Client: The target is a NUDIX domain-containing protein from Bacillales: MRDRAGVILVENNHVALIKRIRNDSVYYVFPGGGIDEGEDPKTAAKREAFEELGVTVNISECVSKVEFNGTQYFFLAEIFDGTFGTGQGEEYTGVNSDRGTYLPTWIDIENLSNLDVKPREVAIKVQSIFNNSTDYFFRE

The starting antibody Fv, with each chain numbered sequentially: VH: EVQLVQSGAEVKKPGESLKISCKGSGYNFSIYFISWVRQMPGKGLEWMGFIYPSSSYTNYAPSFQGQVTISADKSISTAYLQWSSLKASDTAMYYCAREVLTYLGWLLDSWGQGTLVTVSS VL: DIQMTQSPSSLSASVGDRVTITCRASQSIKNELAWYQQKPGKAPKLLIYAASTLQSGVPSRFSGSGSGTDFTLTISSLQPEDFATYYCQQMYSSRLTFGQGTKVEIK

A model of the two together, with the target as the first chain:
Amino acid sequence: MRDRAGVILVENNHVALIKRIRNDSVYYVFPGGGIDEGEDPKTAAKREAFEELGVTVNISECVSKVEFNGTQYFFLAEIFDGTFGTGQGEEYTGVNSDRGTYLPTWIDIENLSNLDVKPREVAIKVQSIFNNSTDYFFRE
Amino acid sequence: EVQLVQSGAEVKKPGESLKISCKGSGYNFSIYFISWVRQMPGKGLEWMGFIYPSSSYTNYAPSFQGQVTISADKSISTAYLQWSSLKASDTAMYYCAREVLTYLGWLLDSWGQGTLVTVSS
Amino acid sequence: DIQMTQSPSSLSASVGDRVTITCRASQSIKNELAWYQQKPGKAPKLLIYAASTLQSGVPSRFSGSGSGTDFTLTISSLQPEDFATYYCQQMYSSRLTFGQGTKVEIK
């Protein structure tokens, strides 16, 4: 099994996820994919964001590692170029009709607990980072 | 090389407003947290709060909530700490620092040189 | 918020001495503790993170240990440049807290 790299993109209290609809199942994953041979995790995360979302991102530190059939790395990131939702990967272009729906979407961070988000521990980490403020003037 | 350069020392009177700055360079400013830390004369370090410039998300220590405003302008790689009405008890050294979240936790890996704020009648 | 308590508040030592500083958290923070050094008139500098990992460029005479609530910073052979104030900081919560500091002075 290849290791995987994903991005955590947050804007205006929303996080970028990929909505998957396959055989009546609806779930959400972080944008990302397999790390190629000889590729470092940050480079893979950047490449996958472009392929899946149509955006070029800046990558900060790894904020979560998940051990499940290899290592999955997750990085805080920011979009600096491109147009969200214009990805050109094989999954996005519908080359294989058995893959189901593959839809980039912005999800309100407060709503993550109501959705089937994988991996669940990364969704919890995102809420922990961005939802534990108690500011009277800056409610989220 | 990561650098954080703060605005110069300030001498103020109680009741005046003040905005001090922290300019980051040598890294992508918008995707790293910036924290502010107070050090009163002869005392230890007190974390005041942070901002994530990419989203403008802020988090404050309880004792500073409502007492200061942390903001940022990512287009010029600058974070700010602001008071609407200074008190004599605000006399202190104020540091900005780059706060890094890793899977090993939160840490302050680069610090500004500090801004001395003196508030006296 | 998580309280951090350092001991001692100050100590006197000679060049070449072994120095030990302790830090206690009010709750378990696993191994998520950082140590900083601050010289007079200067900004603090990160020495150690994750309890025992040395920051790049930090001399090997510095070491850290501990987990849970009790942590130790050790300087194996004190050098003239090590006379400073040392702070622990819990890395566990985004609401950072520091110990009150330990001043290391020349005997």
């Amino acid at each position: 099994m290849r290791d995987r790299a994903g991005v955590i993109l947050v804007e205006n209290n929303h996080v970028a996820l990929i909505k998957r609809i396959r055989n009546d199942s609806v779930y959400y994953v972080f944008p990302g994919g397999g790390i190629d041979e000889g590729e470092d995790p940050k480079t893979a995360a950047k490449r996958e964001a472009f392929e899946e979302l149509g955006v070029t991102v800046n990558i900060s530190e790894c904020v979560s590692k998940v051990e499940f059939n290899g290592t999955q790395y997750f990085f805080l990131a920011e979009i600096f170029d491109g147009t969200f939702g214009t990805g050109q990967g094989e999954e996005y272009t519908g080359v294989n009709s058995d893959r189901g729906t593959y839809l980039p979407t912005w999800i309100d961070i407060e709503n993550l607990s109501n959705l089937d988000v994988k991996p669940r521990e990364v969704a919890i980490k995102v809420q922990s980072i961005f939802n534990n403020s108690t500011d009277y003037f800056f409610r989220e | 090389e990561v650098q954080l350069v703060q605005s110069g020392a300030e001498v103020k009177k109680p009741g005046e407003s003040l905005k001090i700055s922290c300019k980051g360079s040598g890294y992508n400013f918008s995707i790293y947290f910036i924290s502010w830390v107070r050090q009163m004369p002869g005392k230890g370090l007190e974390w005041m709060g942070f901002i994530y410039p990419s989203s403008s998300y802020t988090n404050y220590a309880p004792s500073f909530q409502g007492q200061v405003t942390i903001s940022a302008d990512k287009s010029i790689s600058t974070a700010y700490l602001q008071w609407s009405s200074l008190k004599a008890s605000d006399t202190a050294m104020y540091y900005c620092a780059r706060e890094v979240l890793t899977y090993l936790g939160w840490l302050l890996d680069s610090w500004g040189q500090g801004t001395l704020v003196t508030v006296s009648s | 918020d998580i309280q951090m308590t350092q001991s001692p508040s100050s100590l006197s030592a000679s060049v070449g001495d072994r120095v030990t500083i302790t830090c206690r958290a009010s709750q378990s923070i696993k191994n998520e503790l950082a140590w900083y050094q601050q010289k007079p008139g200067k900004a603090p500098k990160l020495l150690i993170y994750a309890a025992s990992t040395l920051q790049s460029g930090v001399p090997s005479r510095f070491s850290g240990s501990g987990s849970g609530t009790d942590f130790t910073l050790t300087i194996s052979s004190l050098q003239p440049e090590d006379f400073a104030t040392y702070y622990c900081q819990q890395m566990y919560s985004s609401r950072l807290t520091f110990g009150q500091g330990t001043k290391v002075e020349i005997k």

Consultant: Every structure here, and every verdict on whether binding goes up, goes down or holds, comes from computation rather than measurement.

Client: The first trial is heavy L101I. What happens?

Consultant: Predicted affinity falls sharply. Leu101, in CDR-H3, packs against the target's Val63 and Ile129, whereas the isoleucine variant has no reliable bound structure. Isoleucine is just as hydrophobic but branches closer to the backbone, which may fit poorly in this version of the interface. The starting design remains the reference.

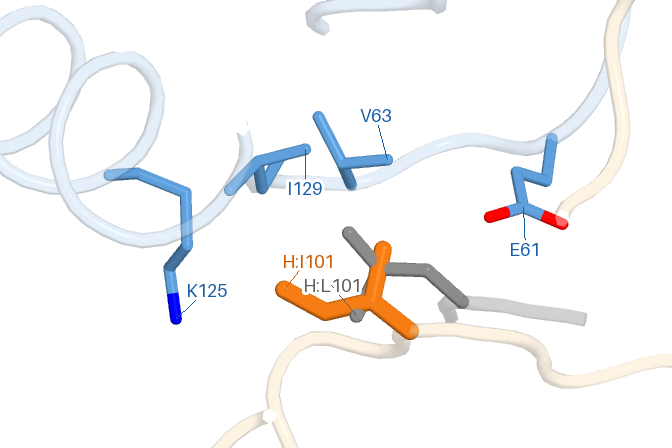
Heavy L101I near the target's Val63, Lys125 and Ile129, with the old side chain gray, the new one orange and target residues blue. Each close-up shows one of several predicted models, with close polar atoms joined by dashes; the text counts only contacts that most of the models share.

Client: What about light R95N?

Consultant: It is a much poorer predicted binder. Arg95, in CDR-L3, hydrogen-bonds to the target's Thr134. Asparagine may be too short to do the same, but the variant's placement is too uncertain to tell.

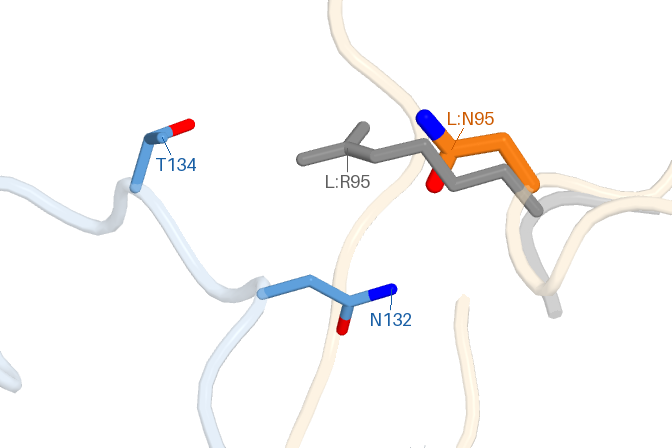
Light R95N, overlaid on the reference pose, near the target's Asn132 and Thr134.

Client: And heavy T58W?

Consultant: The modelled interaction gets far weaker. Thr58, in CDR-H2, only grazes the target's Ser133 and Asp135, and tryptophan yields no dependable complex. A large ring may be hard to accommodate at this polar edge.

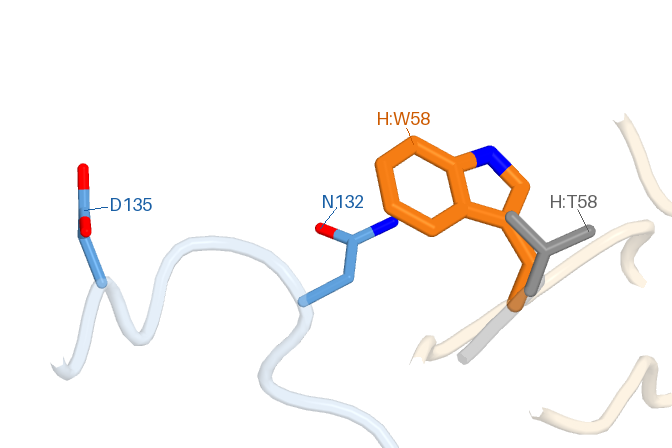
Heavy T58W beside the target's Asn132 and Asp135.

Client: How does heavy S55F do?

Consultant: Predicted affinity rises, and this becomes the reference. Ser55, in CDR-H2, hardly reaches the target's Val10 and Phe130. Phenylalanine packs against both, plus Glu11, Asn12 and Asn13, so the ring probably covers surface that serine leaves unused. The binder also shifts: heavy Tyr52 replaces heavy Phe33 against the target's Leu76, and heavy Asn28 lets go of the target's Asn58.

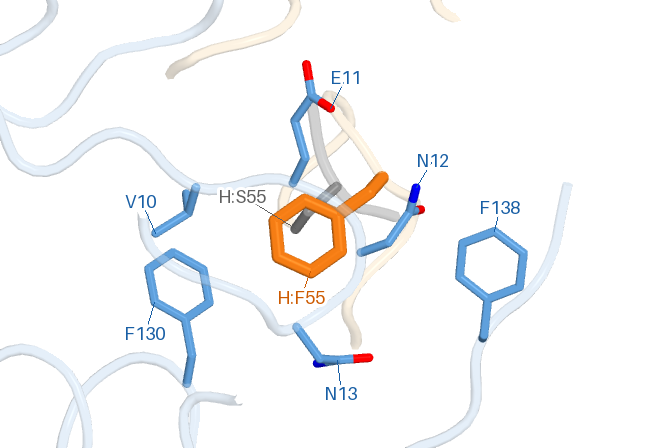
Heavy S55F with the target's Val10, Glu11, Asn12, Asn13 and Phe130.

Client: Next is heavy T58E + Y103E.

Consultant: The pair makes a far poorer predicted binder. Thr58 has no stable contact in the reference, and Glu58 just brushes the target's Asn132. In CDR-H3, Tyr103 packs on the target's Ser64 and Lys65 and forms a backbone-to-backbone hydrogen bond with Cys62. Glu103 forms a salt bridge with Lys65 but loses the Cys62 bond and Ser64 packing. That may be a poor trade, though either mutation could be responsible.

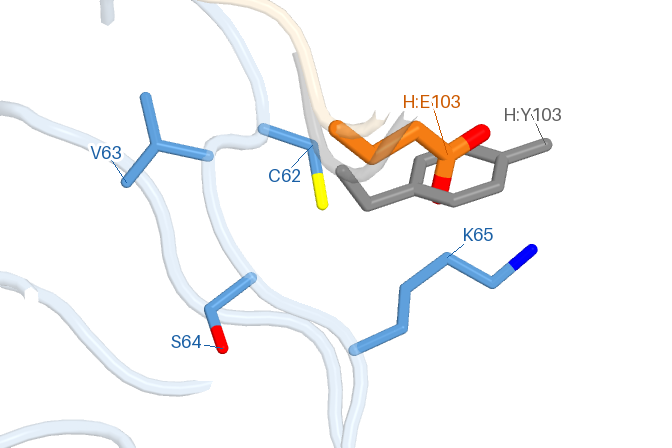
Heavy Y103E alongside the target's Cys62, Val63, Ser64 and Lys65.

Client: What does heavy Y57W do?

Consultant: It weakens the modelled interaction. Tyr57, in CDR-H2, rests on the target's Phe130. Tryptophan keeps that contact and adds Asn13 and Asn131, so the contacts don't explain the drop. Touching more residues need not mean a better fit.

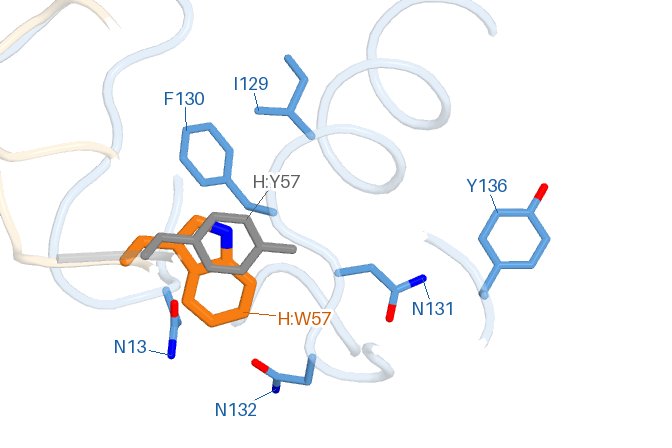
Heavy Y57W near the target's Asn13, Phe130 and Asn131.

Client: And heavy L101I, now with Phe55 in place?

Consultant: This time it is a better predicted binder and becomes the reference. Ile101 keeps leucine's packing on the target's Val63 and Ile129 and also reaches Lys125, while heavy Thr102 gains contact with the target's Glu61. The two L101I variants differ only at heavy position 55, so the shift accompanying Phe55 may give isoleucine's shape room to fit.

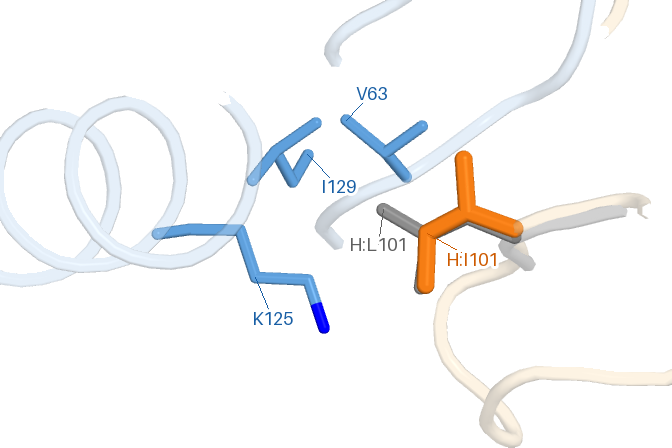
Heavy L101I among the target's Val63, Lys125 and Ile129.

Client: How about heavy N28T + Y57H?

Consultant: Predicted affinity drops steeply. In the current reference, Asn28 of CDR-H1 again touches the target's Asn58, and Tyr57 lies against the target's Phe130. The variant cannot be placed with confidence. Histidine's smaller, more polar ring may suit Phe130 less well, but its effect can't be separated from the threonine's.

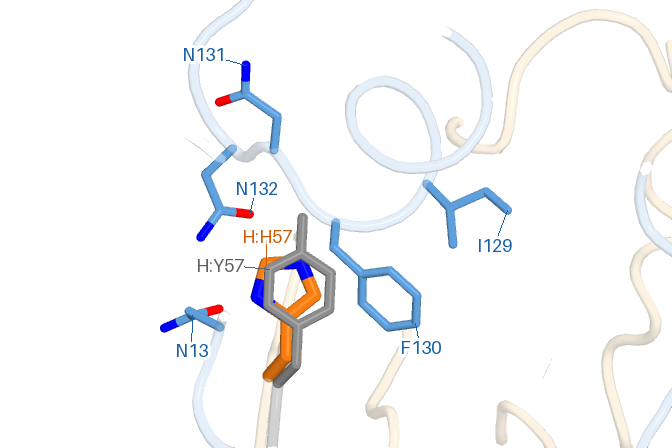
Heavy Y57H, overlaid on the reference pose, near the target's Asn13, Phe130 and Asn131.

Client: What comes of heavy L107R?

Consultant: A much weaker modelled interaction. Neither side chain at this CDR-H3 position holds a contact with the target, yet the binder moves: heavy Ile31 loses the target's Ile59, and heavy Tyr32 loses the target's Ser60. Leucine may support the loop's shape in a way that charged arginine cannot.

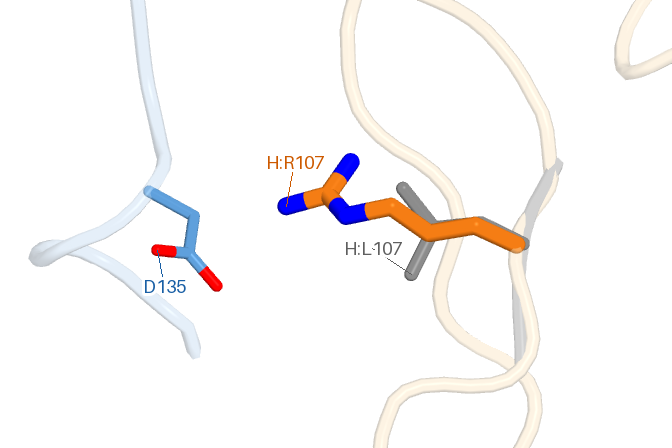
Heavy L107R near the target's Asp135, with the reference binder overlaid on the variant's pose.

Client: Now heavy E99T + Y103V.

Consultant: The modelled interaction gets stronger, and both mutations enter the reference. Position 99, in CDR-H3, has no lasting target contact before or after. Val103 retains tyrosine's backbone bond to the target's Cys62 and its packing on Ser64 and Lys65, and adds packing on Cys62 and Val63. Heavy Tyr32 loses contact with the target's Ser60. Valine's compact shape may sit well along this strand, but removing the charge at 99 could matter too.

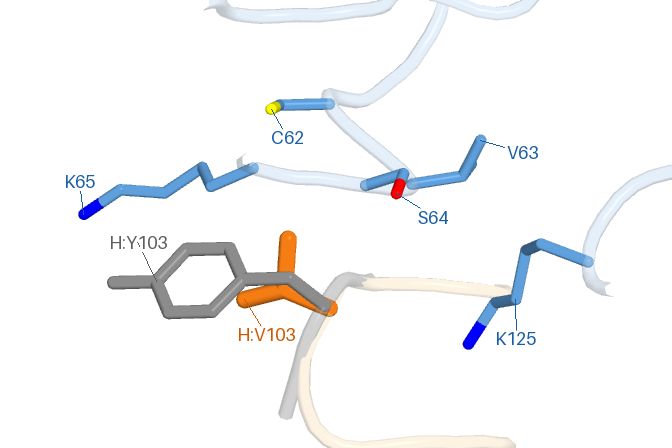
Heavy Y103V with the target's Cys62, Val63, Ser64 and Lys65.

Client: What about heavy I101G?

Consultant: Predicted affinity falls a long way, and no trustworthy bound arrangement emerges. Glycine has no side chain to replace isoleucine's packing on the target's Val63, Lys125 and Ile129. It probably leaves a gap between strand and helix and makes the binder's loop more flexible.

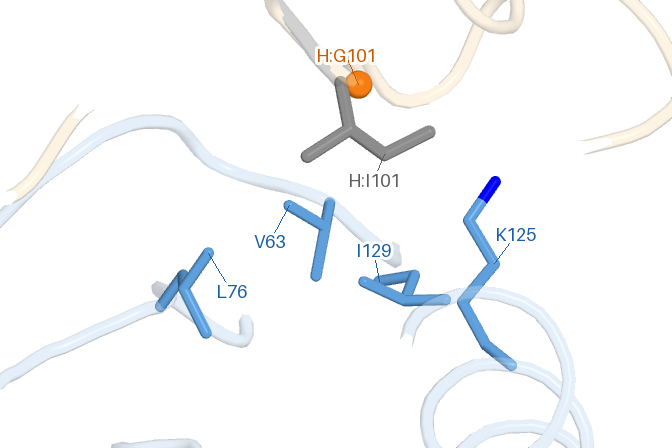
Heavy I101G, overlaid on the reference pose, near the target's Val63, Lys125 and Ile129.

Client: And light Y92K?

Consultant: Predicted affinity is essentially unchanged, so the reference stays. Neither tyrosine nor lysine at this CDR-L3 position engages the target consistently, which may be why such different chemistry is tolerated.

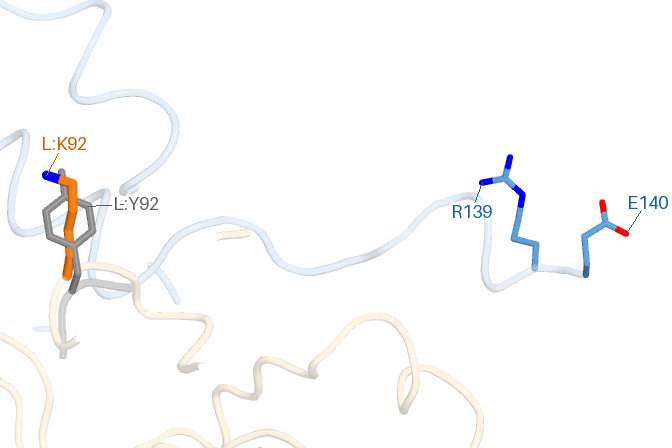
Light Y92K with the target's Arg139 and Glu140.

Client: How does heavy S54R fare?

Consultant: It is a far poorer predicted binder. Ser54, in CDR-H2, hydrogen-bonds to the target's Glu78. Arginine might seem a natural partner for that acid, but the binder shifts and Arg54 bonds to the target's Asn114 and Ser113 backbone instead. Heavy Tyr57 also loses a hydrogen bond to the target's Asn131 backbone. Arginine is probably too long for the original spot.

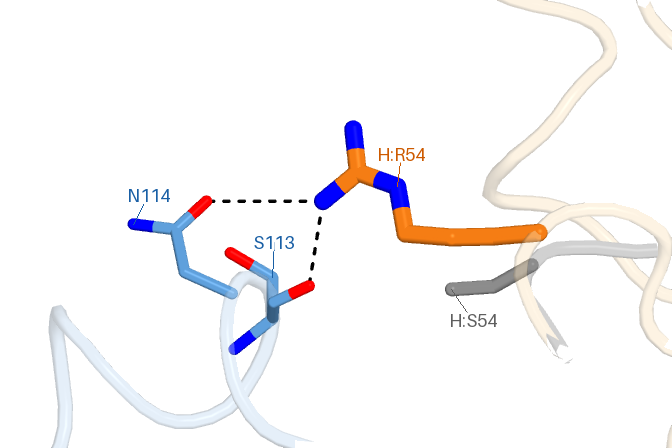
Heavy S54R near the target's Ser113 and Asn114, with the reference binder overlaid on the variant's pose.

Client: Next, heavy F33I + light R95H.

Consultant: Together they greatly weaken the modelled interaction. Phe33, in CDR-H1, packs on the target's Ile129 and Phe130, while Arg95 now only skims the target's Phe137. Neither replacement keeps a steady contact, and as the binder moves, heavy Phe55 loses the target's Glu11, Asn12 and Asn13. Losing the ring at 33 is a plausible cause, but the pair leaves that unresolved.

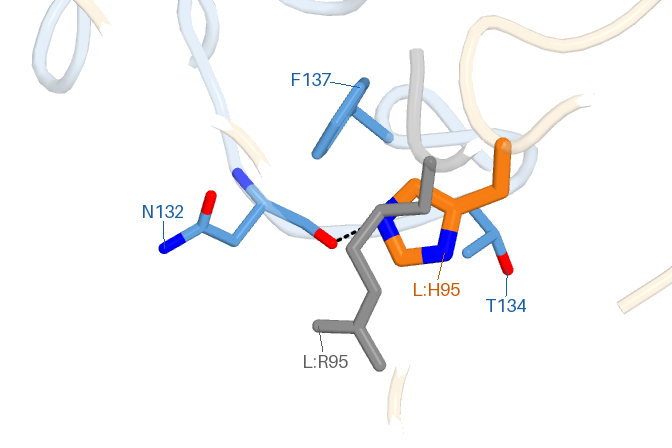
Light R95H near the target's Asn132, Thr134 and Phe137.

Client: What happens with heavy S54V?

Consultant: The modelled interaction holds about level, and the reference keeps serine. Valine trades the hydrogen bond to the target's Glu78 for packing against the same residue. Taken with the arginine result, this suggests that small size matters more here than the bond.

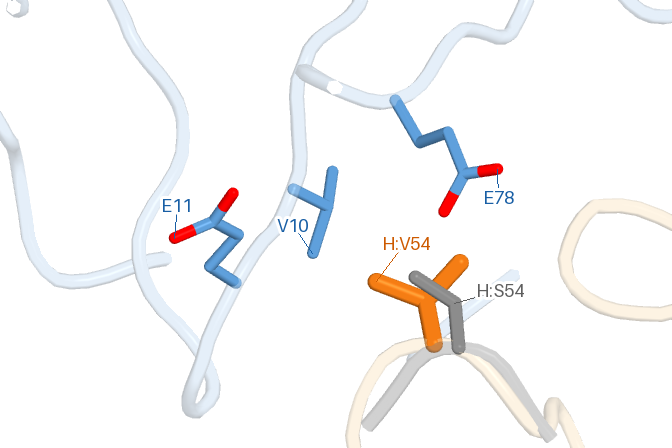
Heavy S54V beside the target's Val10, Glu11 and Glu78.

Client: And heavy V103W?

Consultant: It is about as good a predicted binder, and valine stays. Tryptophan loses packing on the target's Val63 but keeps it on Cys62, Ser64 and Lys65, along with the backbone bond to Cys62. The position evidently has room for very different sizes.

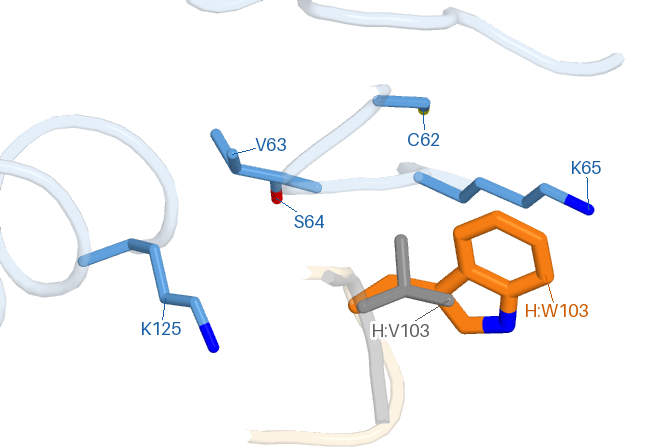
Heavy V103W alongside the target's Cys62, Val63, Ser64 and Lys65.

Client: What about heavy I31R + V103M?

Consultant: Predicted affinity falls substantially. Met103 preserves valine's contacts. In CDR-H1, Arg31 keeps isoleucine's packing on the target's Asn58, Ile59, Ser60 and Glu78 and its backbone bond to Ser60, and adds a bond to the Ile59 backbone. Elsewhere, heavy Tyr32 loses packing on the target's Glu61, and heavy Ile101 on the target's Lys125. The cost may lie in those indirect losses, which can't be assigned to either mutation.

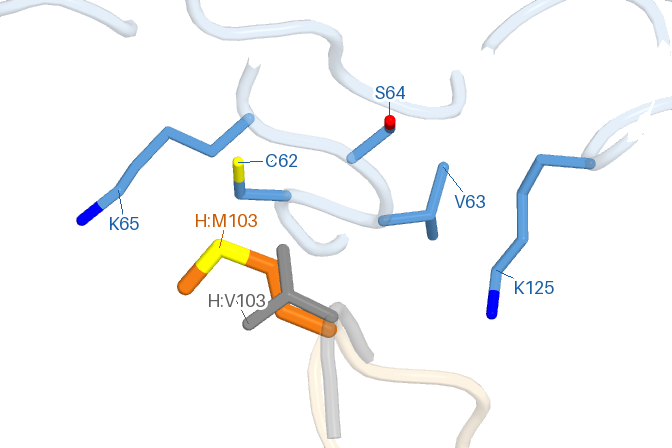
Heavy V103M with the target's Cys62, Val63, Ser64 and Lys65.

Client: Which design comes out best?

Consultant: The one carrying heavy S55F + E99T + L101I + Y103V. It is a far better predicted binder than the start, and its interface is modelled with confidence.

Its sequence is: VH: EVQLVQSGAEVKKPGESLKISCKGSGYNFSIYFISWVRQMPGKGLEWMGFIYPSFSYTNYAPSFQGQVTISADKSISTAYLQWSSLKASDTAMYYCARTVITVLGWLLDSWGQGTLVTVSS VL: DIQMTQSPSSLSASVGDRVTITCRASQSIKNELAWYQQKPGKAPKLLIYAASTLQSGVPSRFSGSGSGTDFTLTISSLQPEDFATYYCQQMYSSRLTFGQGTKVEIK

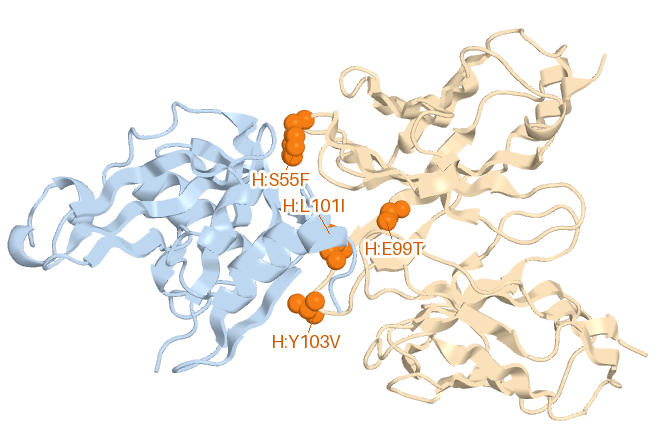
The final complex, with the target pale blue, the binder pale orange and side chains that differ from the start as orange spheres.

Client: So what does this target want from a binder?

Consultant: The predictions favor an interface carried mostly by the heavy chain. Around the target's Phe130 they favor aromatic rings: heavy Phe33, Tyr52, Tyr57 and Phe55, which also covers the target's Val10 through Asn13. Between the target's Val63 and Ile129 they favor an aliphatic side chain at heavy 101, preferably isoleucine once Phe55 is present, with heavy Trp106 also against Ile129.

Heavy 103 bonds backbone to backbone with the target's Cys62, and valine and tryptophan serve about equally there. Heavy Ile31 lies along the target's Asn58 through Ser60, and heavy 54 suits a small residue, serine or valine, beside the target's Glu78.

The predictions argue against glycine at heavy 101, tryptophan at heavy 57 or 58, and arginine at heavy 54 or 107. Replacing light Arg95 also calls for caution. A new salt bridge or hydrogen bond is no guarantee of higher predicted affinity when existing contacts are lost, and a mutation that fares badly in one background may deserve another look in the next.